A helical minibinder against a bacterial HicB-like antitoxin

The target, a bacterial HicB-like antitoxin domain-containing protein, possibly one domain of it: MKYAYPAIFTPIEDGMFDVKVPDLPGCRTFGTNLADAVFMAEDAASMWLWDAENKKEPIPAATEVPQVESPQFVSIVAADTDEYRRRNDSRAVKKTLTLPSWLNARAEQAGVNFSQVLQEALKERLGVQ

The starting binder, 92 residues long: MEEPLSTKLLAKLLDQAKKIVKEYGDKYKDEIIKALKSALEEQAKYSDEKELYEMLEFLKKEYPETKDDPIMNEIVKKLIEYLEEIIKRKEQ

In silico complex, binder last:
Amino acid sequence: MKYAYPAIFTPIEDGMFDVKVPDLPGCRTFGTNLADAVFMAEDAASMWLWDAENKKEPIPAATEVPQVESPQFVSIVAADTDEYRRRNDSRAVKKTLTLPSWLNARAEQAGVNFSQVLQEALKERLGVQ
Amino acid sequence: MEEPLSTKLLAKLLDQAKKIVKEYGDKYKDEIIKALKSALEEQAKYSDEKELYEMLEFLKKEYPETKDDPIMNEIVKKLIEYLEEIIKRKEQ
């Protein structure tokens, strides 16, 4: 699933940034520069949402962009729980399937890797990489 | 029960700190400690007593693993002390 949330960026000393995602309780991180802080915020938000999806807990709605005063600013942070799973959970799961016998025979003769074909088809159907 | 989200977020913050210390040494140490304390305060707003003690247990398990990295050893020690202060404050 793909999400977007407003995040509050606070410049701190030595060019570092602190980032808070108010709509995701407890979601806070930091980076050594703006780019690092943005990627850390994406990763933290993705994990927050991944945890909620796994527990089947409600996903908080993104609220309106909060008002902040300089030097703080707000930007939109993207999150992607499918991409997060791909980075962080590569465990294989066994599935038992049935095929028409003529199709199975043809695939075996051709040396088809059933697991690879199934994974490619699922990724295309789900629009994931 | 799975590891609480608060502990997972804390683990991710420590991994960020380790990455920065590995790349930059002690250059950002004081700012890392400050940012981590701010993150603990944020997490404590949404954590019950059980979750706070699980976070403390996590930090106490991490502490001996840092004995060969003086910068991370100091960072984790200061987080433990700060979380203990938060817990005491909330128990009053």

The site spans a target strand bearing Arg28, Thr29 and Phe30 and a helix bearing Met40 and Met47 among the acidic Asp36, Asp43 and Asp51. The binder's first helix lies along that helix and reaches the strand. Its second runs from target Glu13 and Met16 across Phe30 to Lys20 and Pro25.

All structures and binding effects here are computed, not observed. Each variant is built on the incumbent, the best design so far, and its edits carry forward only if it takes that place. Edited residues are the binder's; their contact partners, given three-letter names, are the target's.

The first variant changes leucine 5 to phenylalanine, alanine 17 to glycine and leucine 36 to proline. Leucine 5 rests on target Trp48 and Asp51, while leucine 36 meets Phe30 and alanine 17 grazes it. Once these edits are introduced, predicted binding becomes far weaker. No reliable complex emerges. Glycine and proline both destabilize helices, a plausible cause.

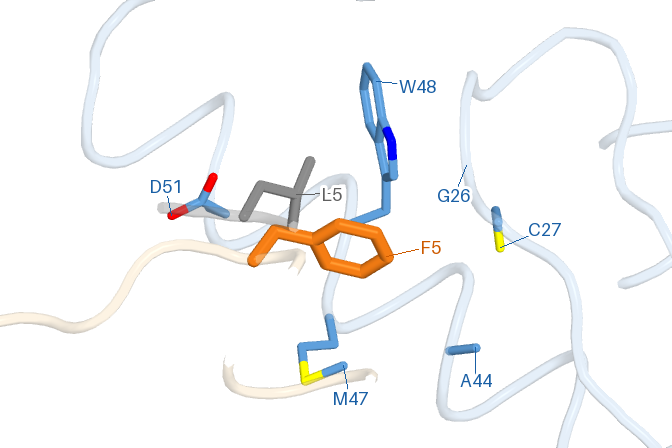
Leucine 5 to phenylalanine near target Met47, Trp48 and Asp51, with the old side chain gray, the new orange and target residues blue. Dashes in these pictures mark polar contacts in a single prediction; some don't hold up in repeat predictions, and the text doesn't count them.

Next come leucine 13 to glutamine and lysine 19 to phenylalanine. The leucine lies against target Thr29 and Phe30, and the lysine brushes Met40. If tested, this variant is expected to fall behind the incumbent. Glutamine hydrogen-bonds to the Arg28 backbone but gives up the leucine's packing, and phenylalanine finds no steady partner. The new bond may not repay the lost fit.

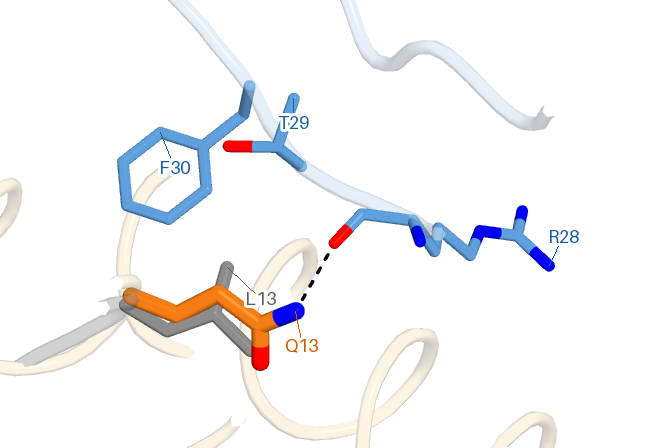
Leucine 13 to glutamine by target Arg28, Thr29 and Phe30, with the old binder laid onto the new pose.

Another variant combines alanine 17 to valine, tyrosine 28 to leucine and glutamate 42 to lysine. The alanine borders target Phe30, the tyrosine covers Asp14, Met16 and Thr32, and the glutamate forms salt bridges with Lys20 and Arg28. In summary, the prediction is a large setback. The binder cannot be placed with confidence. Repulsion between the new lysine and the basic target pair is one possible cause.

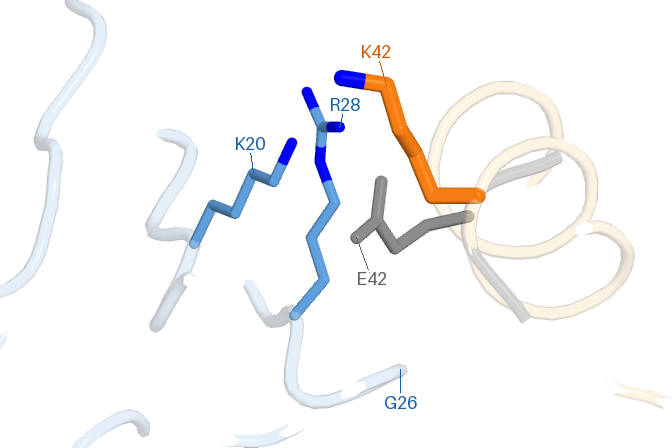
Glutamate 42 to lysine near target Lys20 and Arg28, with the variant laid onto the earlier pose.

Lysine 12 to serine comes with lysine 19 to isoleucine and tyrosine 46 to glutamate. Lysine 12 pairs with target Asp43 and lies along Ala44 and Met47, lysine 19 skims Met40, and the tyrosine covers Pro25 and Gly26. Modelled engagement of the target wanes sharply. Serine keeps only Met47, glutamate keeps only Pro25, and isoleucine makes no lasting contact. Losing the salt bridge and the aromatic ring may both matter.

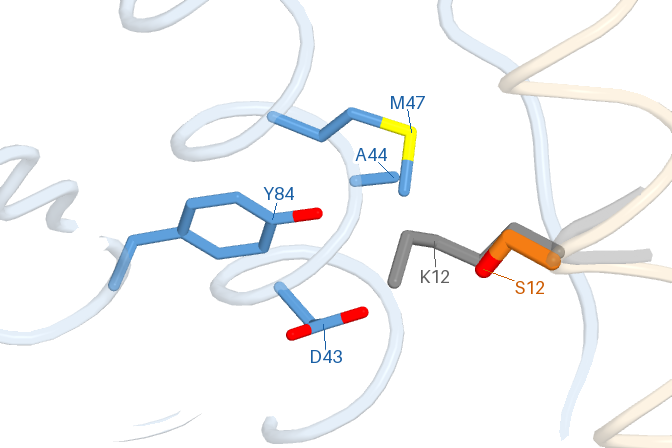
Lysine 12 to serine beside target Asp43, Ala44 and Met47.

The next edits are lysine 8 to methionine, tyrosine 28 to alanine and tyrosine 46 to valine. The lysine touches target Met47 and Trp50 and pairs with Asp51; the tyrosines cover the Met16 and Pro25 patches respectively. This variant shows a large loss in predicted affinity. Methionine retains the packing without the salt bridge, alanine loses touch with the target, and valine reaches only Pro25. Removing broad rings at both ends of the second helix's footprint is probably costly.

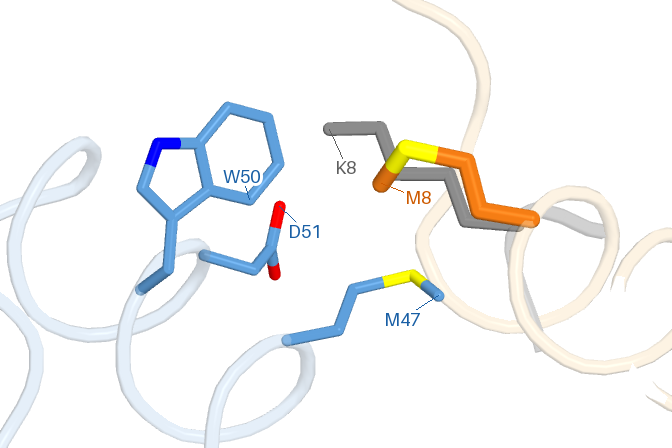
Lysine 8 to methionine beside target Met47, Trp50 and Asp51.

Isoleucine 20 to tryptophan is paired with tyrosine 24 to phenylalanine. The isoleucine sits on target Phe30 and Thr32, and the tyrosine just reaches Thr32. With both edits in place, the design becomes a much weaker predicted binder. Both new rings meet Thr32, but tryptophan trades Phe30 for Met16, and binder Tyr28 loses Thr32. The bulky indole may crowd this corner.

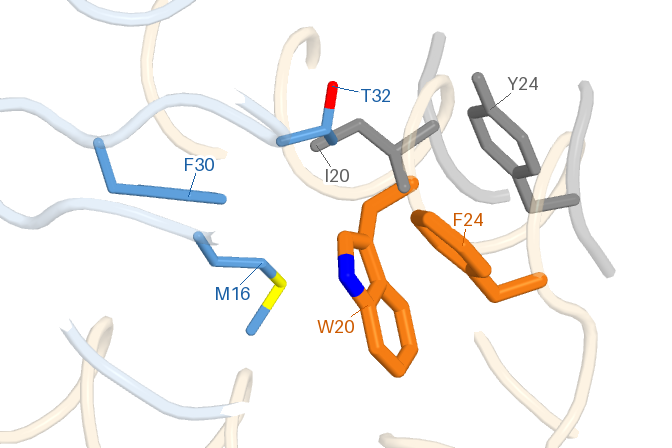
Isoleucine 20 to tryptophan and tyrosine 24 to phenylalanine near target Met16, Phe30 and Thr32.

Lysine 8 to arginine and leucine 9 to valine alter residues that both touch target Met47, the lysine also reaching Trp50 and Asp51. In a test, the pair is predicted to trail the incumbent. Both still meet Met47, and arginine keeps Trp50, but the Asp51 salt bridge disappears despite the conserved charge. Valine's shorter reach and lower helix propensity may contribute.

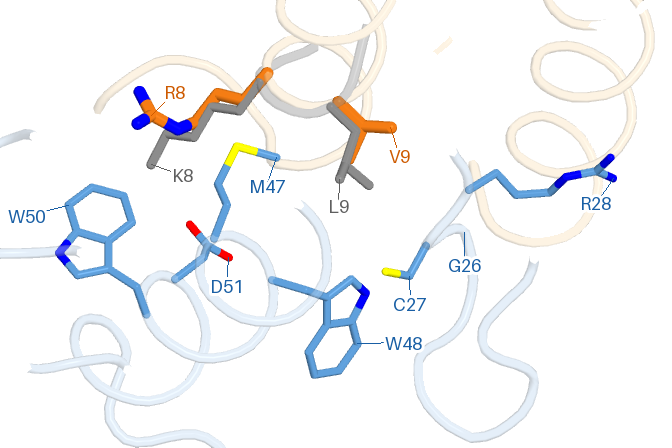
Lysine 8 to arginine and leucine 9 to valine near target Met47, Trp50 and Asp51.

The following variant changes glutamine 16 to tyrosine, glutamate 31 to asparagine and leucine 36 to isoleucine. The glutamine lies on target Phe30 and Met40, hydrogen-bonding to Asp36 and the Phe30 backbone. The glutamate touches Met16 and the like-charged Glu13, and the leucine meets Phe30. The computed verdict is an improvement, and this becomes the incumbent. Tyrosine keeps the Asp36 bond, extends its packing to Gly31 and bonds to the Thr32 backbone. Asparagine bonds to Asp14 and the Glu13 backbone, while isoleucine stays on Phe30. Broader packing and reduced repulsion could both help, though no edit is isolated.

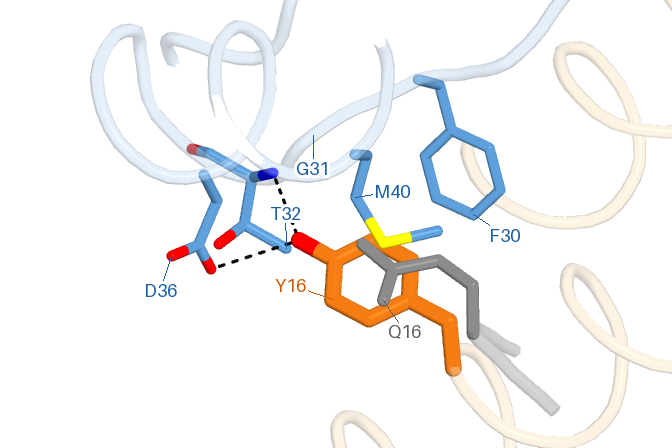
Glutamine 16 to tyrosine among target Phe30, Gly31, Thr32, Asp36 and Met40.

Leucine 9 to isoleucine, tyrosine 28 to alanine and asparagine 31 to glutamine follow. The leucine now touches target Ala44 and Met47, while the other two share Asp14 and Met16. Predicted engagement falls steeply. Isoleucine keeps only Met47, glutamine bonds to Glu13 but not Asp14, and alanine again has no partner. A second large loss involving that alanine suggests that the tyrosine ring matters.

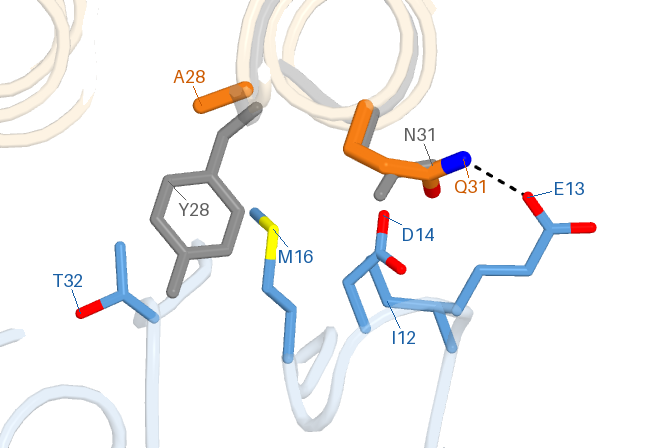
Asparagine 31 to glutamine and tyrosine 28 to alanine near target Glu13, Asp14, Met16 and Thr32.

Leucine 13 to asparagine is tried with tyrosine 16 to histidine. The leucine contacts target Thr29 and Phe30, and the tyrosine spans from Phe30 to Asp36 and Met40. The variant gains predicted affinity and becomes the incumbent. Asparagine hydrogen-bonds to Thr29 and the Arg28 backbone while preserving the packing that glutamine lost here. Histidine retains Phe30, Met40 and the Asp36 bond, although binder Leu9 loosens its hold. The shorter amide seems to fit the strand well, but either edit could supply the gain.

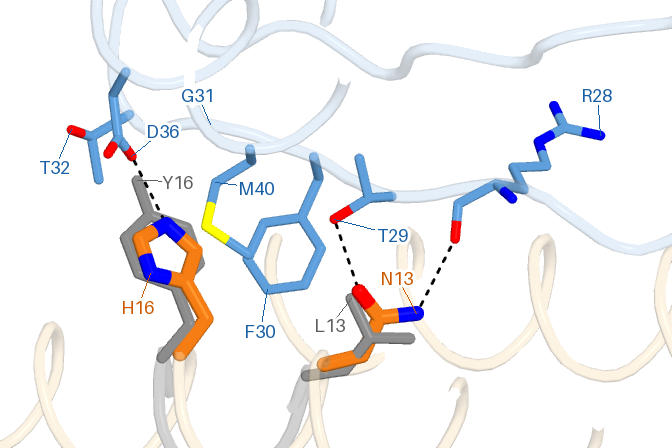
Tyrosine 16 to histidine and leucine 13 to asparagine by target Arg28, Thr29, Phe30, Asp36 and Met40.

Next are lysine 12 to proline, glutamate 42 to lysine and tyrosine 46 to histidine. The old residues respectively pair with target Asp43, pair with Arg28 and rest on Pro25. Once they are replaced, modelled binding is far weaker. No dependable binding geometry remains. A proline within a helix and a positive charge facing Arg28 are both suspects.

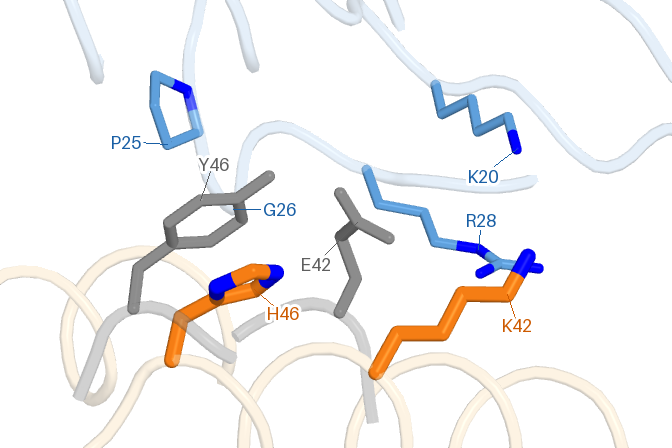
Glutamate 42 to lysine and tyrosine 46 to histidine near target Lys20, Pro25 and Arg28.

Another variant joins histidine 16 to leucine with glutamate 42 to lysine. The histidine bonds to target Asp36, and the glutamate lies across Lys20, Gly26 and Arg28. If tested, it is expected to finish far behind the incumbent. Its placement is again uncertain. Leucine's side chain cannot hydrogen-bond, and the recurring lysine strengthens the case for charge repulsion.

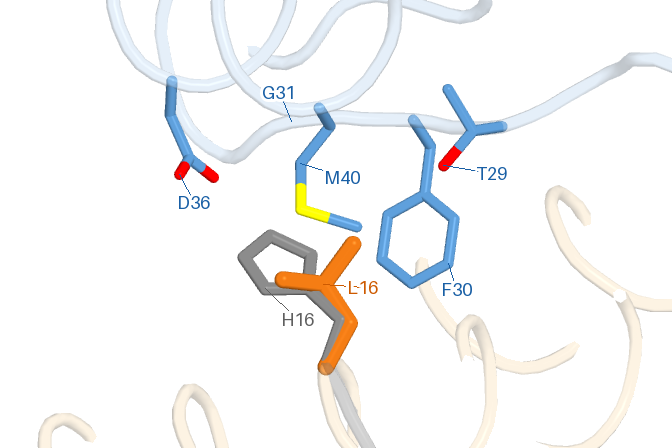
Histidine 16 to leucine near target Phe30, Asp36 and Met40, with the variant laid onto the earlier pose.

Glutamate 3 to methionine accompanies lysine 12 to histidine and glutamate 42 to aspartate. The first lies in a loop without steady contact; the others pair with target Asp43 and Arg28 respectively. Overall, the predicted change is neutral, and the incumbent stays. Methionine remains free, histidine hydrogen-bonds to Asp43 amid Met40, Ala44 and Met47, and aspartate pairs with Lys20 and Arg28. Both interface replacements appear to do their predecessors' work.

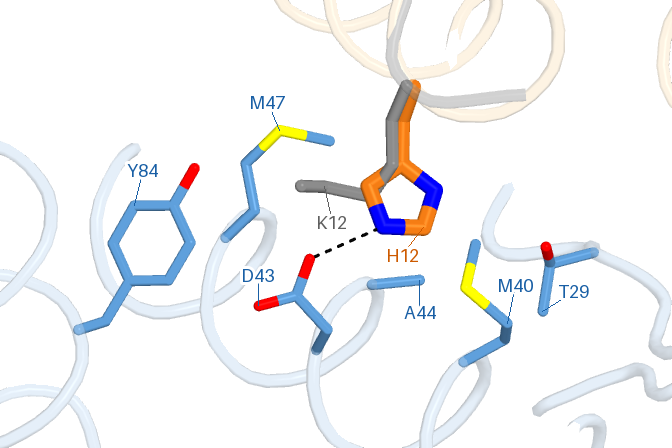
Lysine 12 to histidine among target Met40, Asp43, Ala44 and Met47.

The next set is lysine 8 to leucine, lysine 34 to arginine and glutamate 42 to leucine. Lysine 8 pairs with target Asp51, lysine 34 grazes Glu13, and the glutamate pairs with Arg28. Computed engagement persists about unchanged. Leucine 8 keeps only Met47, arginine forms a salt bridge with Glu13, and leucine 42 lies on Lys20, Gly26 and Arg28. Either the old salt bridges are dispensable or the new one compensates.

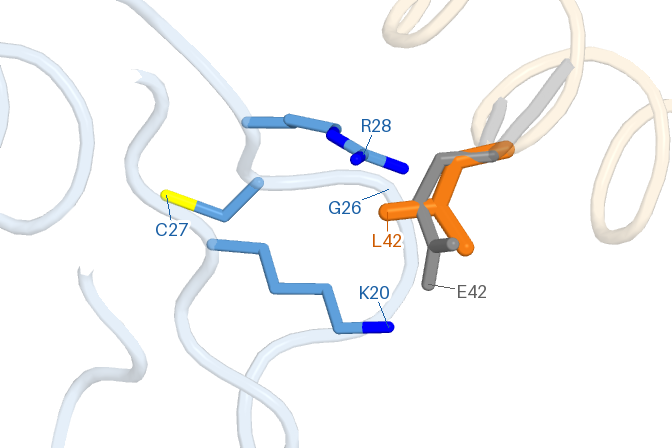
Glutamate 42 to leucine beside target Lys20, Gly26 and Arg28.

Leucine 9 to proline comes with lysine 12 to methionine and isoleucine 36 to methionine. The leucine now only skims the target around Met47, the lysine pairs with Asp43, and the isoleucine meets Phe30. This variant loses predicted affinity. Proline touches Met47 and the methionines preserve the local packing, but the salt bridges to Asp43 and Asp51 vanish, and binder Leu5 leaves Trp48. Helix distortion and the missing polar partner for Asp43 are plausible causes.

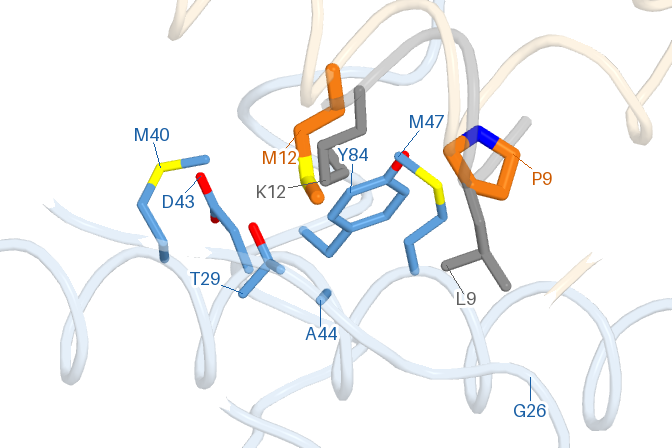
Lysine 12 to methionine and leucine 9 to proline near target Met40, Asp43 and Met47.

Lysine 34 to glutamate and tyrosine 46 to phenylalanine alter a glancing contact with target Glu13 and a ring resting on Pro25. With these introduced, predicted binding is neither appreciably tighter nor weaker. Glutamate has no steady partner, and phenylalanine stays on Pro25, suggesting that the hydroxyl is unnecessary.

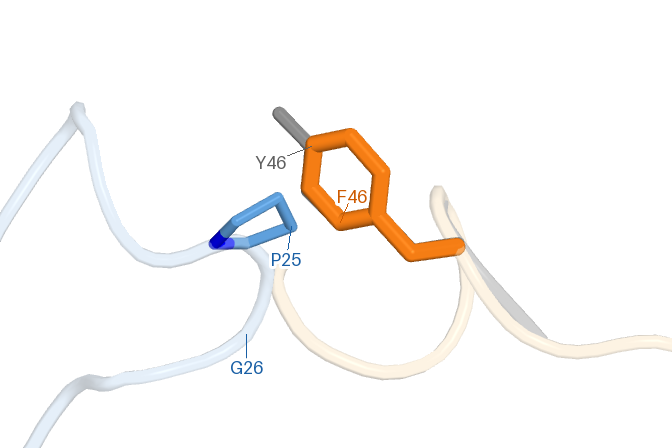
Tyrosine 46 to phenylalanine beside target Pro25 and Gly26.

Another variant changes asparagine 31 to glutamate, lysine 34 to tyrosine and serine 38 to tryptophan. The asparagine bonds to target Glu13 and Asp14, the lysine brushes Glu13, and the serine just reaches Asp18 and Arg28. If tested, it is expected to come out roughly level with the incumbent. Glutamate loses those bonds and approaches the like-charged Asp14. Both rings reach Ile12, and tryptophan also covers Thr10, Asp18 and Arg28. Added packing may offset poorer electrostatics.

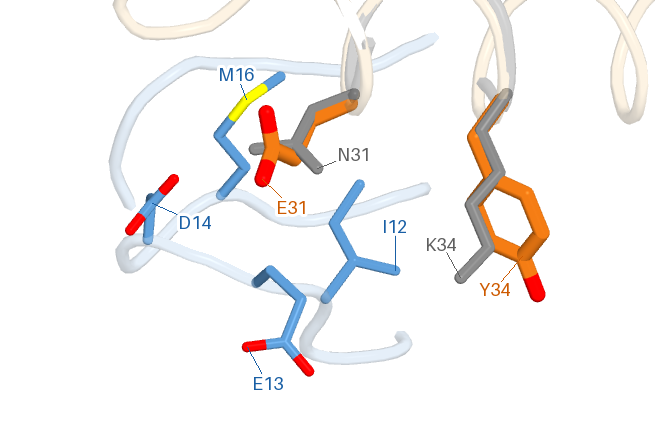
Asparagine 31 to glutamate and lysine 34 to tyrosine near target Ile12, Glu13, Asp14 and Met16.

Glutamate 2 to aspartate is combined with lysine 34 to leucine. The glutamate sits in a loop near the like-charged target Asp51, and the lysine lies at the edge of Glu13. The predicted result is an essentially neutral change. Neither new residue holds a contact, so the repulsion removed is probably minor.

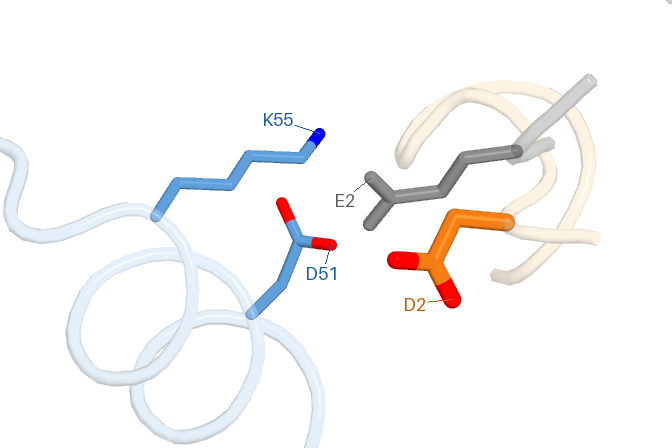
Glutamate 2 to aspartate near target Asp51 and Lys55.

The best design overall is predicted to bind better than the start, with a confidently modelled interface. It carries leucine 13 to asparagine, glutamine 16 to histidine by way of tyrosine, glutamate 31 to asparagine and leucine 36 to isoleucine.

Its sequence: MEEPLSTKLLAKNLDHAKKIVKEYGDKYKDNIIKAIKSALEEQAKYSDEKELYEMLEFLKKEYPETKDDPIMNEIVKKLIEYLEEIIKRKEQ

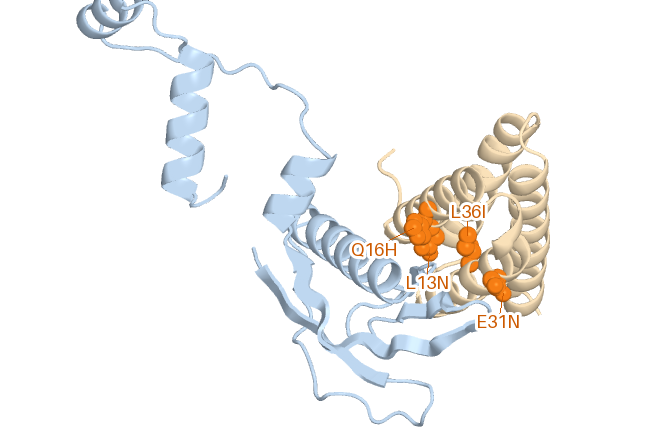
The final complex, with the target pale blue, the binder pale orange and side chains that differ from the start as orange spheres.

Because the edits come in groups, preferences at single positions remain inferences. The predictions favor surrounding target Phe30 with compact nonpolar side chains, here binder Ile20, Ile32, Ala35 and Ile36. Beside these they favor residues that both pack and make polar bonds: asparagine at binder position 13 against the target strand, histidine at 16 toward target Asp36, and lysine or histidine at 12 toward target Asp43. Further out, they favor tyrosine at 28 and tyrosine or phenylalanine at 46, with asparagine at 31 suited to its acidic neighbours. Binder Leu5 and Lys8 cover the target helix around Asp51.

Binder position 34 appears tolerant, and 42 accepts either acid or leucine. The predictions argue against lysine at 42, tryptophan at 20, small side chains at 12, 28 or 46, and proline within either binding helix.